Student: The target is peptide methionine sulfoxide reductase MsrA: MQQALLGGGCFWCIEAVFLQLKGVHKVVSGYAGGHTVNPTYEEVCTGETNHAEVIQIDYDESQISYTQLLNVFFALHDPTTLNRQGNDVGTQYRSVVFYYNEDQQRQTHEVIESLKAMDLDIVTEVSPAPTFYAAEEHHQNFFEKNPGQGYCNFSIPPKLMKLRSKFQDLMKSE

The starting design is a 64-residue minibinder: RIFTPRYIRILVDSARRLLEEIESGRLSEQERRQYIDILRKITAHVLKDFPGLTVDEFIRYLRQ

This is the structural model for those sequences.
């Protein structure tokens, strides 16, 4: 069992995607990379903490590789907009990979270099993993728990359909 | 009707909520067009996996 720590816009959206992948056993939405300790969702939303919204992923490396997680990650958010993800503006929505070891760092740079070779202007931050702070429990598995939330109903379905289209073999079968 | 796999159930729940919002009268014209576009895409995606299900039957199910 390995861990990954990724930020690519609203954590509700990336959480919803990664929960559908085989070999992913746990996804926890939270905050990392800022200068405050134990931030709340409201504090992070000010944009003043420099924390990114992130997901921490527990995955079985025998079923899904770190590079495969990165391929999904980079395909399902916009890694070319500094401190922004679509209409979500702020440092909390930045594209970021927080690596836990040198193998993750190397694989991240290899994926980014291949994307740059395709003329993508990748602005993703790549940094050693800092302290991860889990978000409040009501933010976890948010979309399934809150199907009436309008932002999510607009934002997440296109990502899930794209996931099916491009990464069907990585998705849970049930 | 049982929708599988799990991501499909998520899409169906989202489609139901989009339809409710579209029919609510609370959306701007631009928002309504965007929501209708997404609902149409979800519907096409779901029906691809359920070839015996018609659009009318799916919409009727969403209204339950």
């Amino acid at each position: 069992m390995q861990q990954a720590l990724l930020g690519g816009g609203c954590f509700w959206c990336i959480e919803a995607v990664f929960l559908q992948l085989k070999g992913v056993h746990k996804v926890v939405s939270g905050y990392a990379g800022g200068h405050t300790v134990n931030p709340t969702y409201e504090e992070v939303c000010t944009g003043e903490t420099n924390h990114a919204e992130v997901i921490q992923i527990d995955y079985d490396e025998s079923q899904i590789s770190y590079t495969q997680l990165l391929n999904v990650f980079f395909a399902l958010h916009d890694p070319t907009t500094l401190n922004r993800q679509g209409n979500d503006v702020g440092t909390q929505y930045r594209s970021v990979v927080f690596y836990y070891n040198e193998d993750q760092q190397r694989q991240t740079h290899e994926v980014i270099e291949s994307l740059k070779a395709m003329d993508l202007d990748i602005v993703t931050e790549v940094s050693p993993a800092p302290t991860f702070y889990a978000a409040e429990e009501h933010h976890q598995n948010f979309f399934e728990k809150n199907p009436g939330q309008g932002y999510c109903n607009f934002s997440i379905p296109p990502k899930l359909m794209k996931l099916r289209s491009k990464f069907q073999d990585l998705m849970k079968s049930e | 009707r049982i929708f599988t796999p799990r991501y499909i159930r998520i899409l169906v729940d989202s489609a139901r909520r989009l339809l409710e919002e579209i029919e609510s009268g609370r959306l701007s014209e631009q928002e309504r067009r965007q929501y209708i576009d997404i609902l149409r895409k979800i519907t096409a995606h779901v029906l691809k996996d359920f070839p015996g299900l018609t659009v009318d039957e799916f919409i009727r199910y969403l209204r339950q």

How does it sit?

Tutor: Every structure and binding effect here is computed rather than measured. On binder helix 1, R6 forms a salt bridge with target E144, while Y7, I10 and L11 cover a patch including target F143, P157, L160, M161 and R164. Helix 2 lies against target F154, P157, M161 and R164. This design is the parent sequence until a variant improves on it.

Student: Does the variant with L11V and S14H lose or gain affinity?

Tutor: It loses a great deal of predicted affinity. In the parent sequence, L11 rests on target P157, L160 and M161, and S14 hydrogen-bonds to target N153. The variant cannot be placed reliably, so contacts cannot apportion the blame.

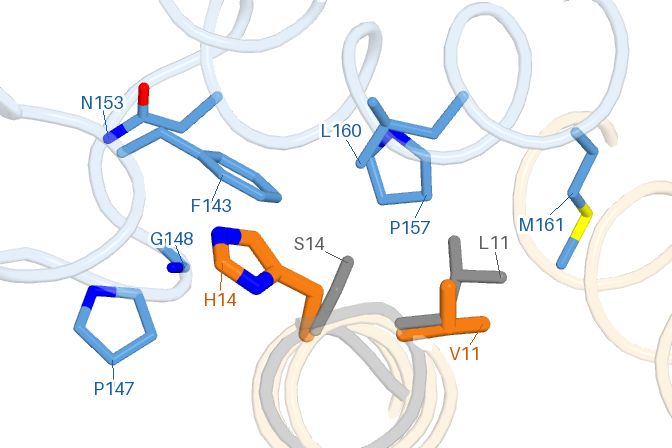
L11V and S14H near target N153, P157, L160 and M161, with old side chains gray, new ones orange and target residues blue. Dashes in these pictures mark polar contacts in a single prediction; only those that persist from model to model count as bonds in the text.

Student: Could Y7F cost the binder some grip?

Tutor: Yes, the modelled grip loosens. The ring still meets target R164 and M171, but the Q20 contact and the hydrogen bond to R164 go, suggesting that the hydroxyl matters.

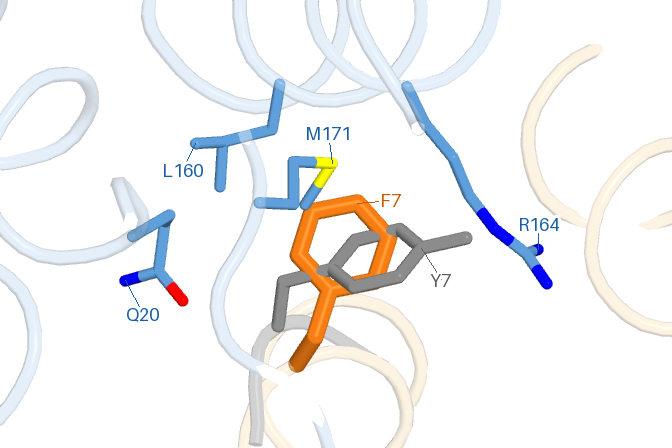
Y7F beside target Q20, L160, R164 and M171.

Student: How does I38Y look for binding?

Tutor: Poor; predicted binding deteriorates. On helix 2, tyrosine keeps target F154, adds P158 and hydrogen-bonds to the N153 backbone. Binder S14 loses its own bond to that backbone, so the bulky ring may displace its neighbours.

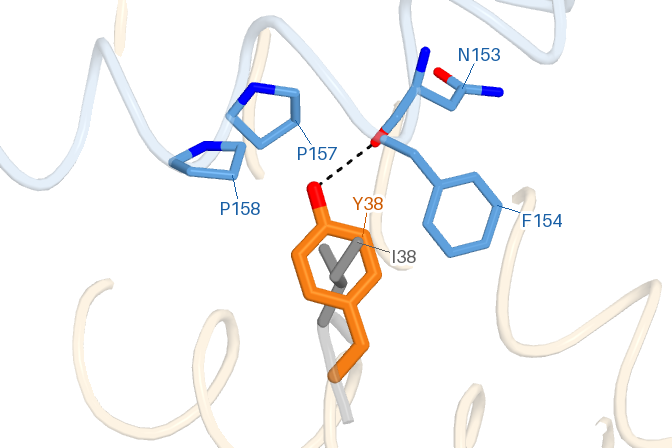
I38Y with target N153, F154, P157 and P158.

Student: What's the likely effect of L11V alone?

Tutor: A predicted loss in binding. Valine retains target P157 and L160 but misses M161, so this hydrophobic patch probably needs leucine's reach.

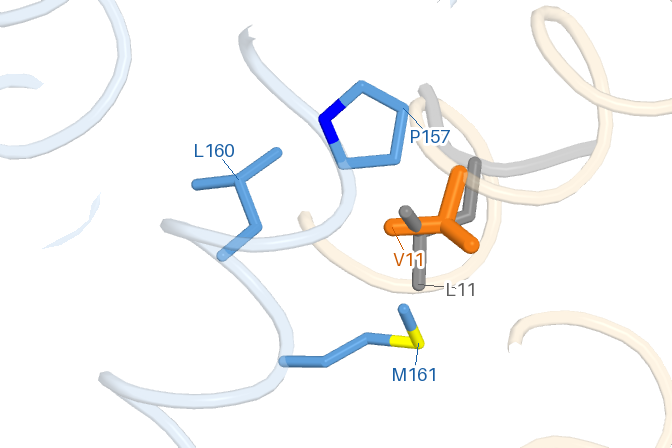
L11V beside target P157, L160 and M161.

Student: Does Q34L lower or raise affinity?

Tutor: It lowers computed affinity. Both side chains lie against target F154 from helix 2, so the contacts leave the loss unexplained.

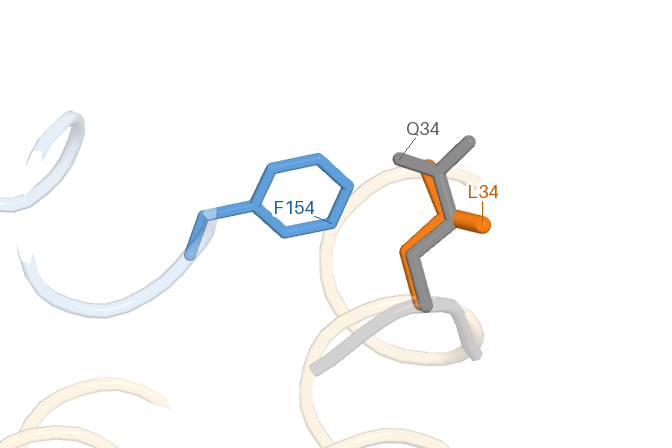
Q34L next to target F154.

Student: Could Y7E with I10Q weaken the binder's hold?

Tutor: Yes, the predicted hold weakens sharply, and no dependable pose emerges. Y7's ring is gone, and I10, which covers target F143, E144 and L160 in the parent sequence, turns polar. Losing so much nonpolar surface is a plausible cause.

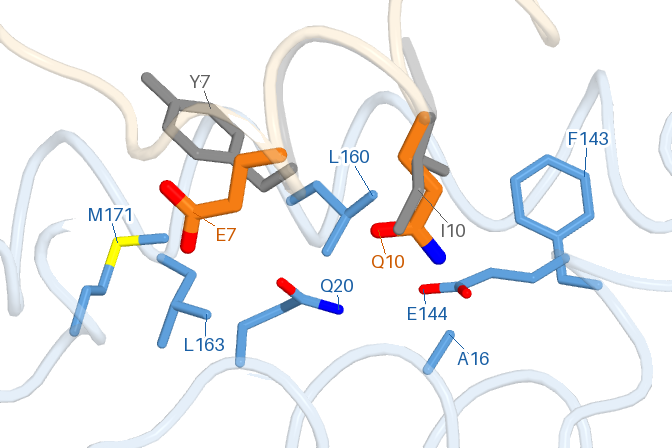
Y7E and I10Q laid onto the parent sequence's pose, near target Q20, F143, E144, L160 and M171.

Student: How does K41E look?

Tutor: Unremarkable, with predicted binding about the same, so it is not adopted here. This helix 2 position touches target M161 with either charge.

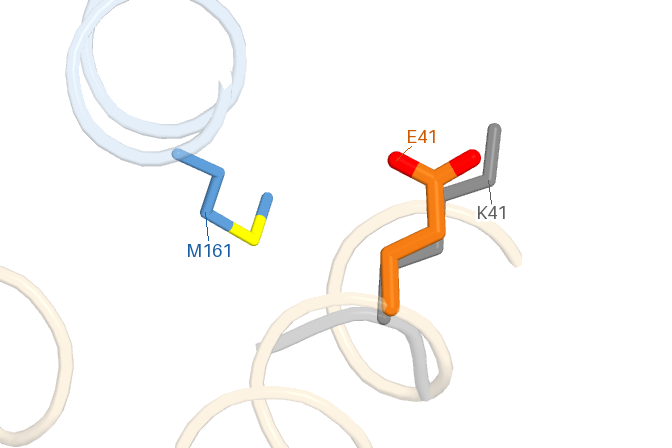
K41E beside target M161.

Student: What should I expect from R17Y with Q34V?

Tutor: A loss in modelled binding. On helix 1, position 17 moves from target P147 and G148 to G148, G150 and N153, while V34 stays on target F154. Either replacement could be responsible.

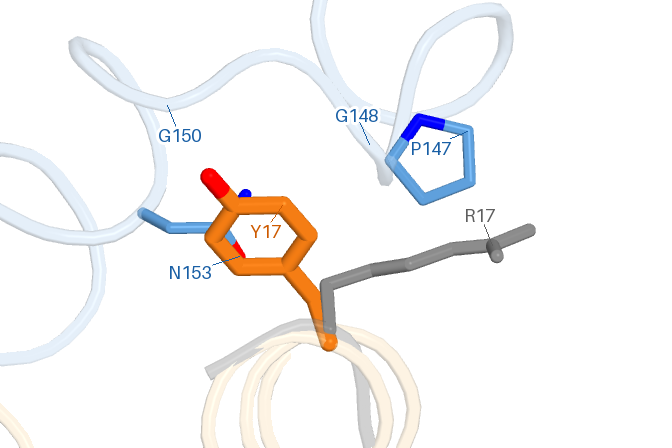
R17Y near target P147, G148, G150 and N153.

Student: Does the variant with I10L and R17Y lose or gain affinity?

Tutor: It gains a great deal of predicted affinity and becomes the parent sequence. L10 keeps target F143 and E144 but releases L160. Y17 again covers target G148, G150 and N153, where glycines plausibly leave room for a flat ring. Elsewhere, binder R6 gains a hydrogen bond to target N141, and binder D49 a salt bridge to target R164, although that bridge also appears in losing variants. Neither replacement can be credited alone.

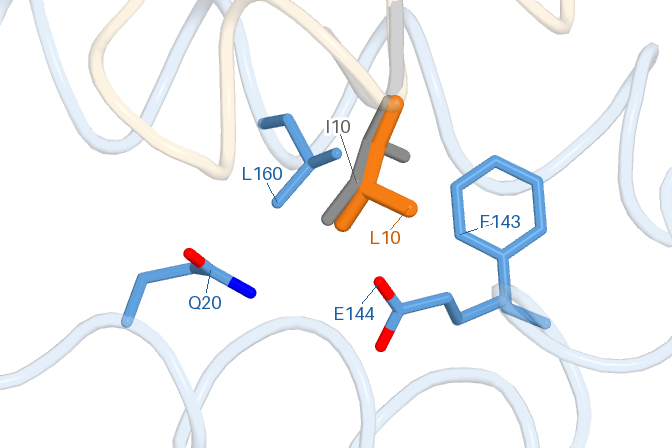
I10L among target Q20, F143, E144 and L160.

Student: Could K41E cost this new parent sequence some grip?

Tutor: No, the computed grip tightens, and E41 is carried forward. It touches target M161 just as lysine does, so the contacts don't reveal why it helps in this background.

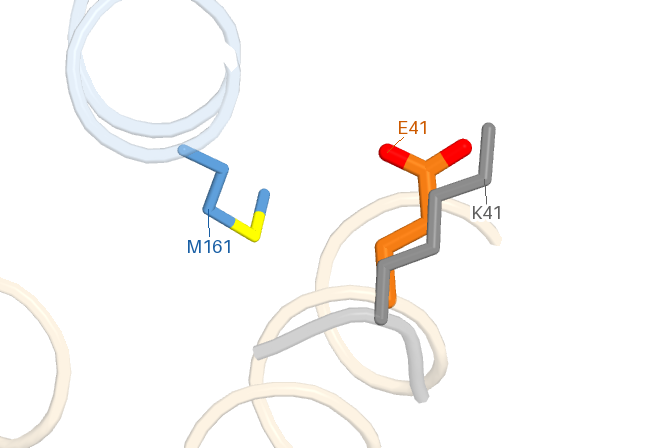
K41E and target M161.

Student: How does Q34W look for binding?

Tutor: Poor; binding is predicted to deteriorate. Tryptophan meets target F154, as glutamine does, without finding another partner. Taken with Q34L, this suggests that extra hydrophobicity is unhelpful here.

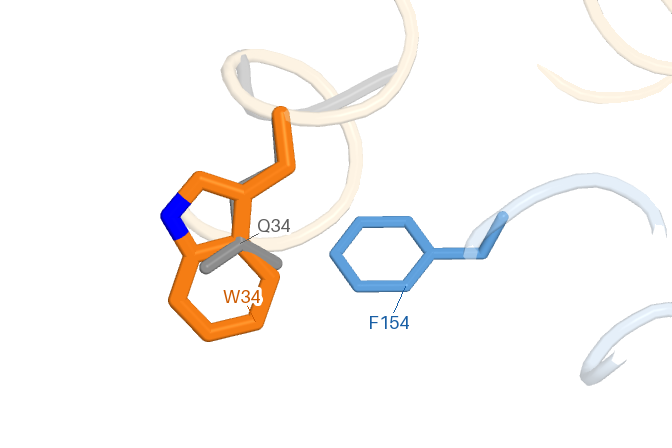
Q34W beside target F154.

Student: What's the likely effect of H45V?

Tutor: A predicted gain, so V45 joins the parent sequence. It keeps histidine's contacts with target M161 and R164, and binder I38 now reaches target P158. A compact nonpolar side chain may let helix 2 settle more snugly.

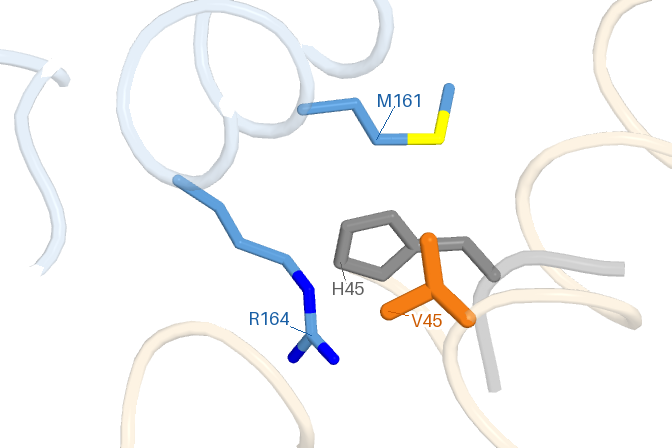
H45V with target M161 and R164.

Student: Does affinity fall or rise with P5D and Y17R?

Tutor: Predicted affinity falls steeply. In the binder's loop, D5 only grazes target E174, where proline rests against it, and R17 lacks tyrosine's contact with target G150. Binder Y7 also loses its hydrogen bond to target R164. This fits a useful role for Y17, but P5D may share the blame.

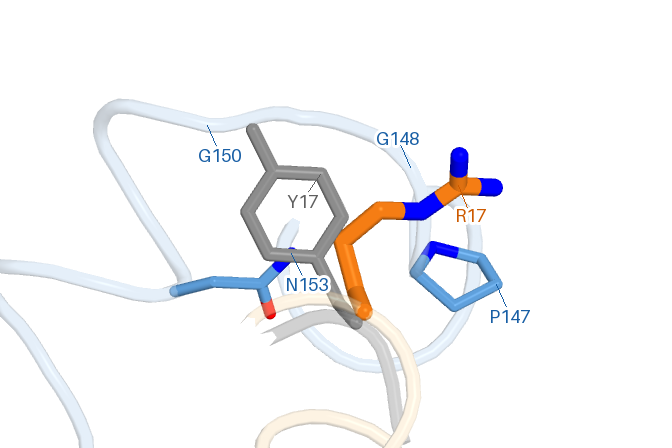
Y17R near target P147, G148, G150 and N153.

Student: Could V45A loosen the grip?

Tutor: Yes, the modelled grip loosens greatly. Alanine keeps target M161 but no longer reaches R164, and binder I38 leaves target P158. With valine ahead of both histidine and alanine, this spot seems to favor moderate nonpolar bulk.

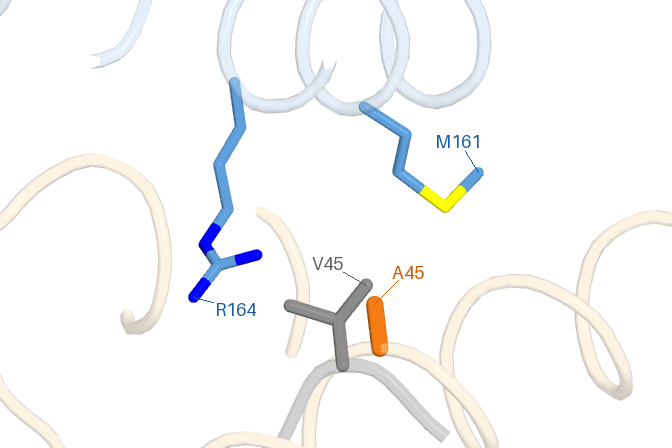
V45A beside target M161 and R164.

Student: How does L10F with L18Q look?

Tutor: Poor; computed binding declines. F10 adds target A16 and L160 to leucine's contacts. Further along helix 1, Q18 hydrogen-bonds to the backbone of target N153, which L18 merely brushes. Yet binder I38 loses target P158, so the new contacts may come at the expense of fit elsewhere.

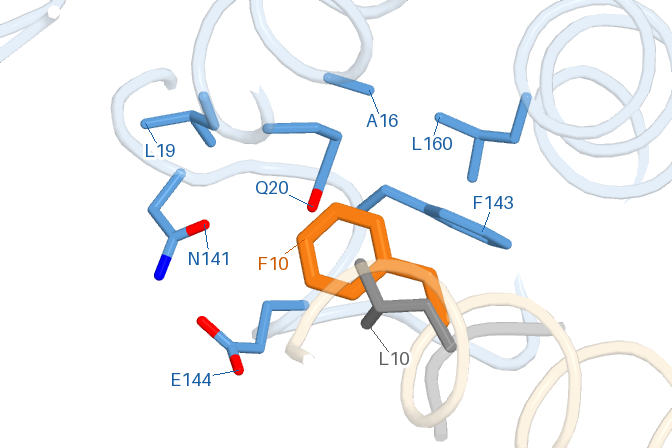
L10F among target A16, F143, E144 and L160.

Student: What's the likely effect of Y7E alone?

Tutor: A large predicted loss, with no trustworthy pose. Glutamate might seem a natural partner for target R164, but it probably cannot replace a tyrosine that both hydrogen-bonds to that arginine and lies against Q20, R164 and M171.

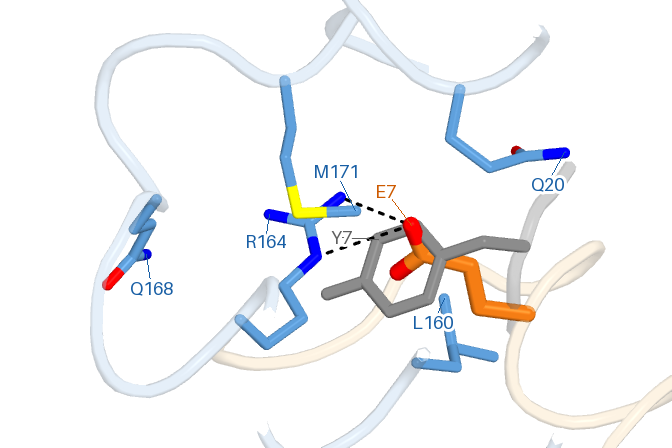
Y7E near target Q20, R164 and M171.

Student: Does the variant with R6M and I42M lose or gain affinity?

Tutor: It loses heavily in predicted affinity. M6 gives up arginine's salt bridge to target E144 and hydrogen bond to N141. On helix 2, M42 keeps target P157 and M161, though binder V45 loses target R164. The missing polar bonds are a plausible cause, but neither replacement is tested alone.

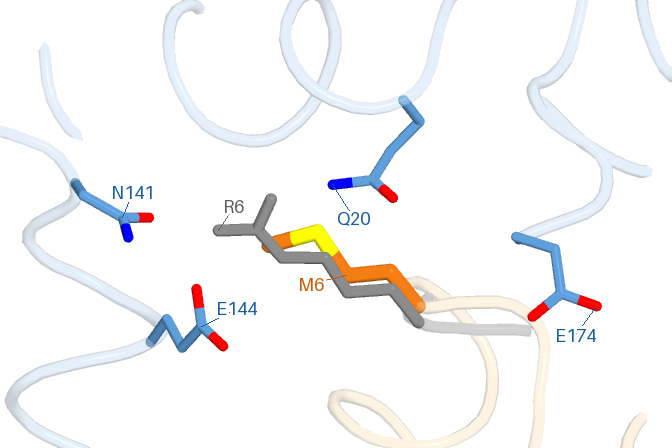
R6M near target Q20, N141, E144 and E174.

Student: Which design is best overall?

Tutor: The one carrying I10L, R17Y, K41E and H45V. Its interface is confidently modelled, and it is predicted to bind far better than the start: RIFTPRYIRLLVDSARYLLEEIESGRLSEQERRQYIDILREITAVVLKDFPGLTVDEFIRYLRQ

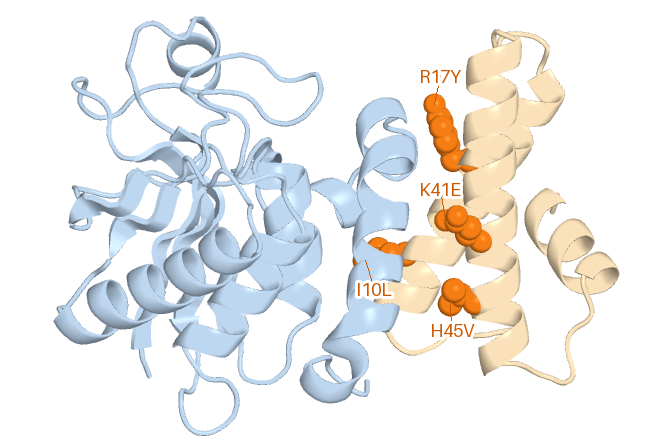
The final complex, with the target pale blue, the binder pale orange and side chains that differ from the start as orange spheres.

Student: What does this target want from a binder?

Tutor: On helix 1, the predictions favor tyrosine at 7, offering both ring and hydroxyl to target R164, and leucine at 11, long enough to reach target M161. Paired replacements give less direct support for R6 beside target E144, L10 on target F143, S14 bonded to target N153, and Y17 over the target's glycines.

On helix 2, they favor valine at 45 against target M161 and R164, with isoleucine at 38 and glutamine at 34 on target F154. Glutamate at 41 helps in the background containing L10 and Y17.

They argue against glutamate or phenylalanine at 7, shortening L11 or V45, tyrosine's bulk at 38, and hydrophobic replacements at 34.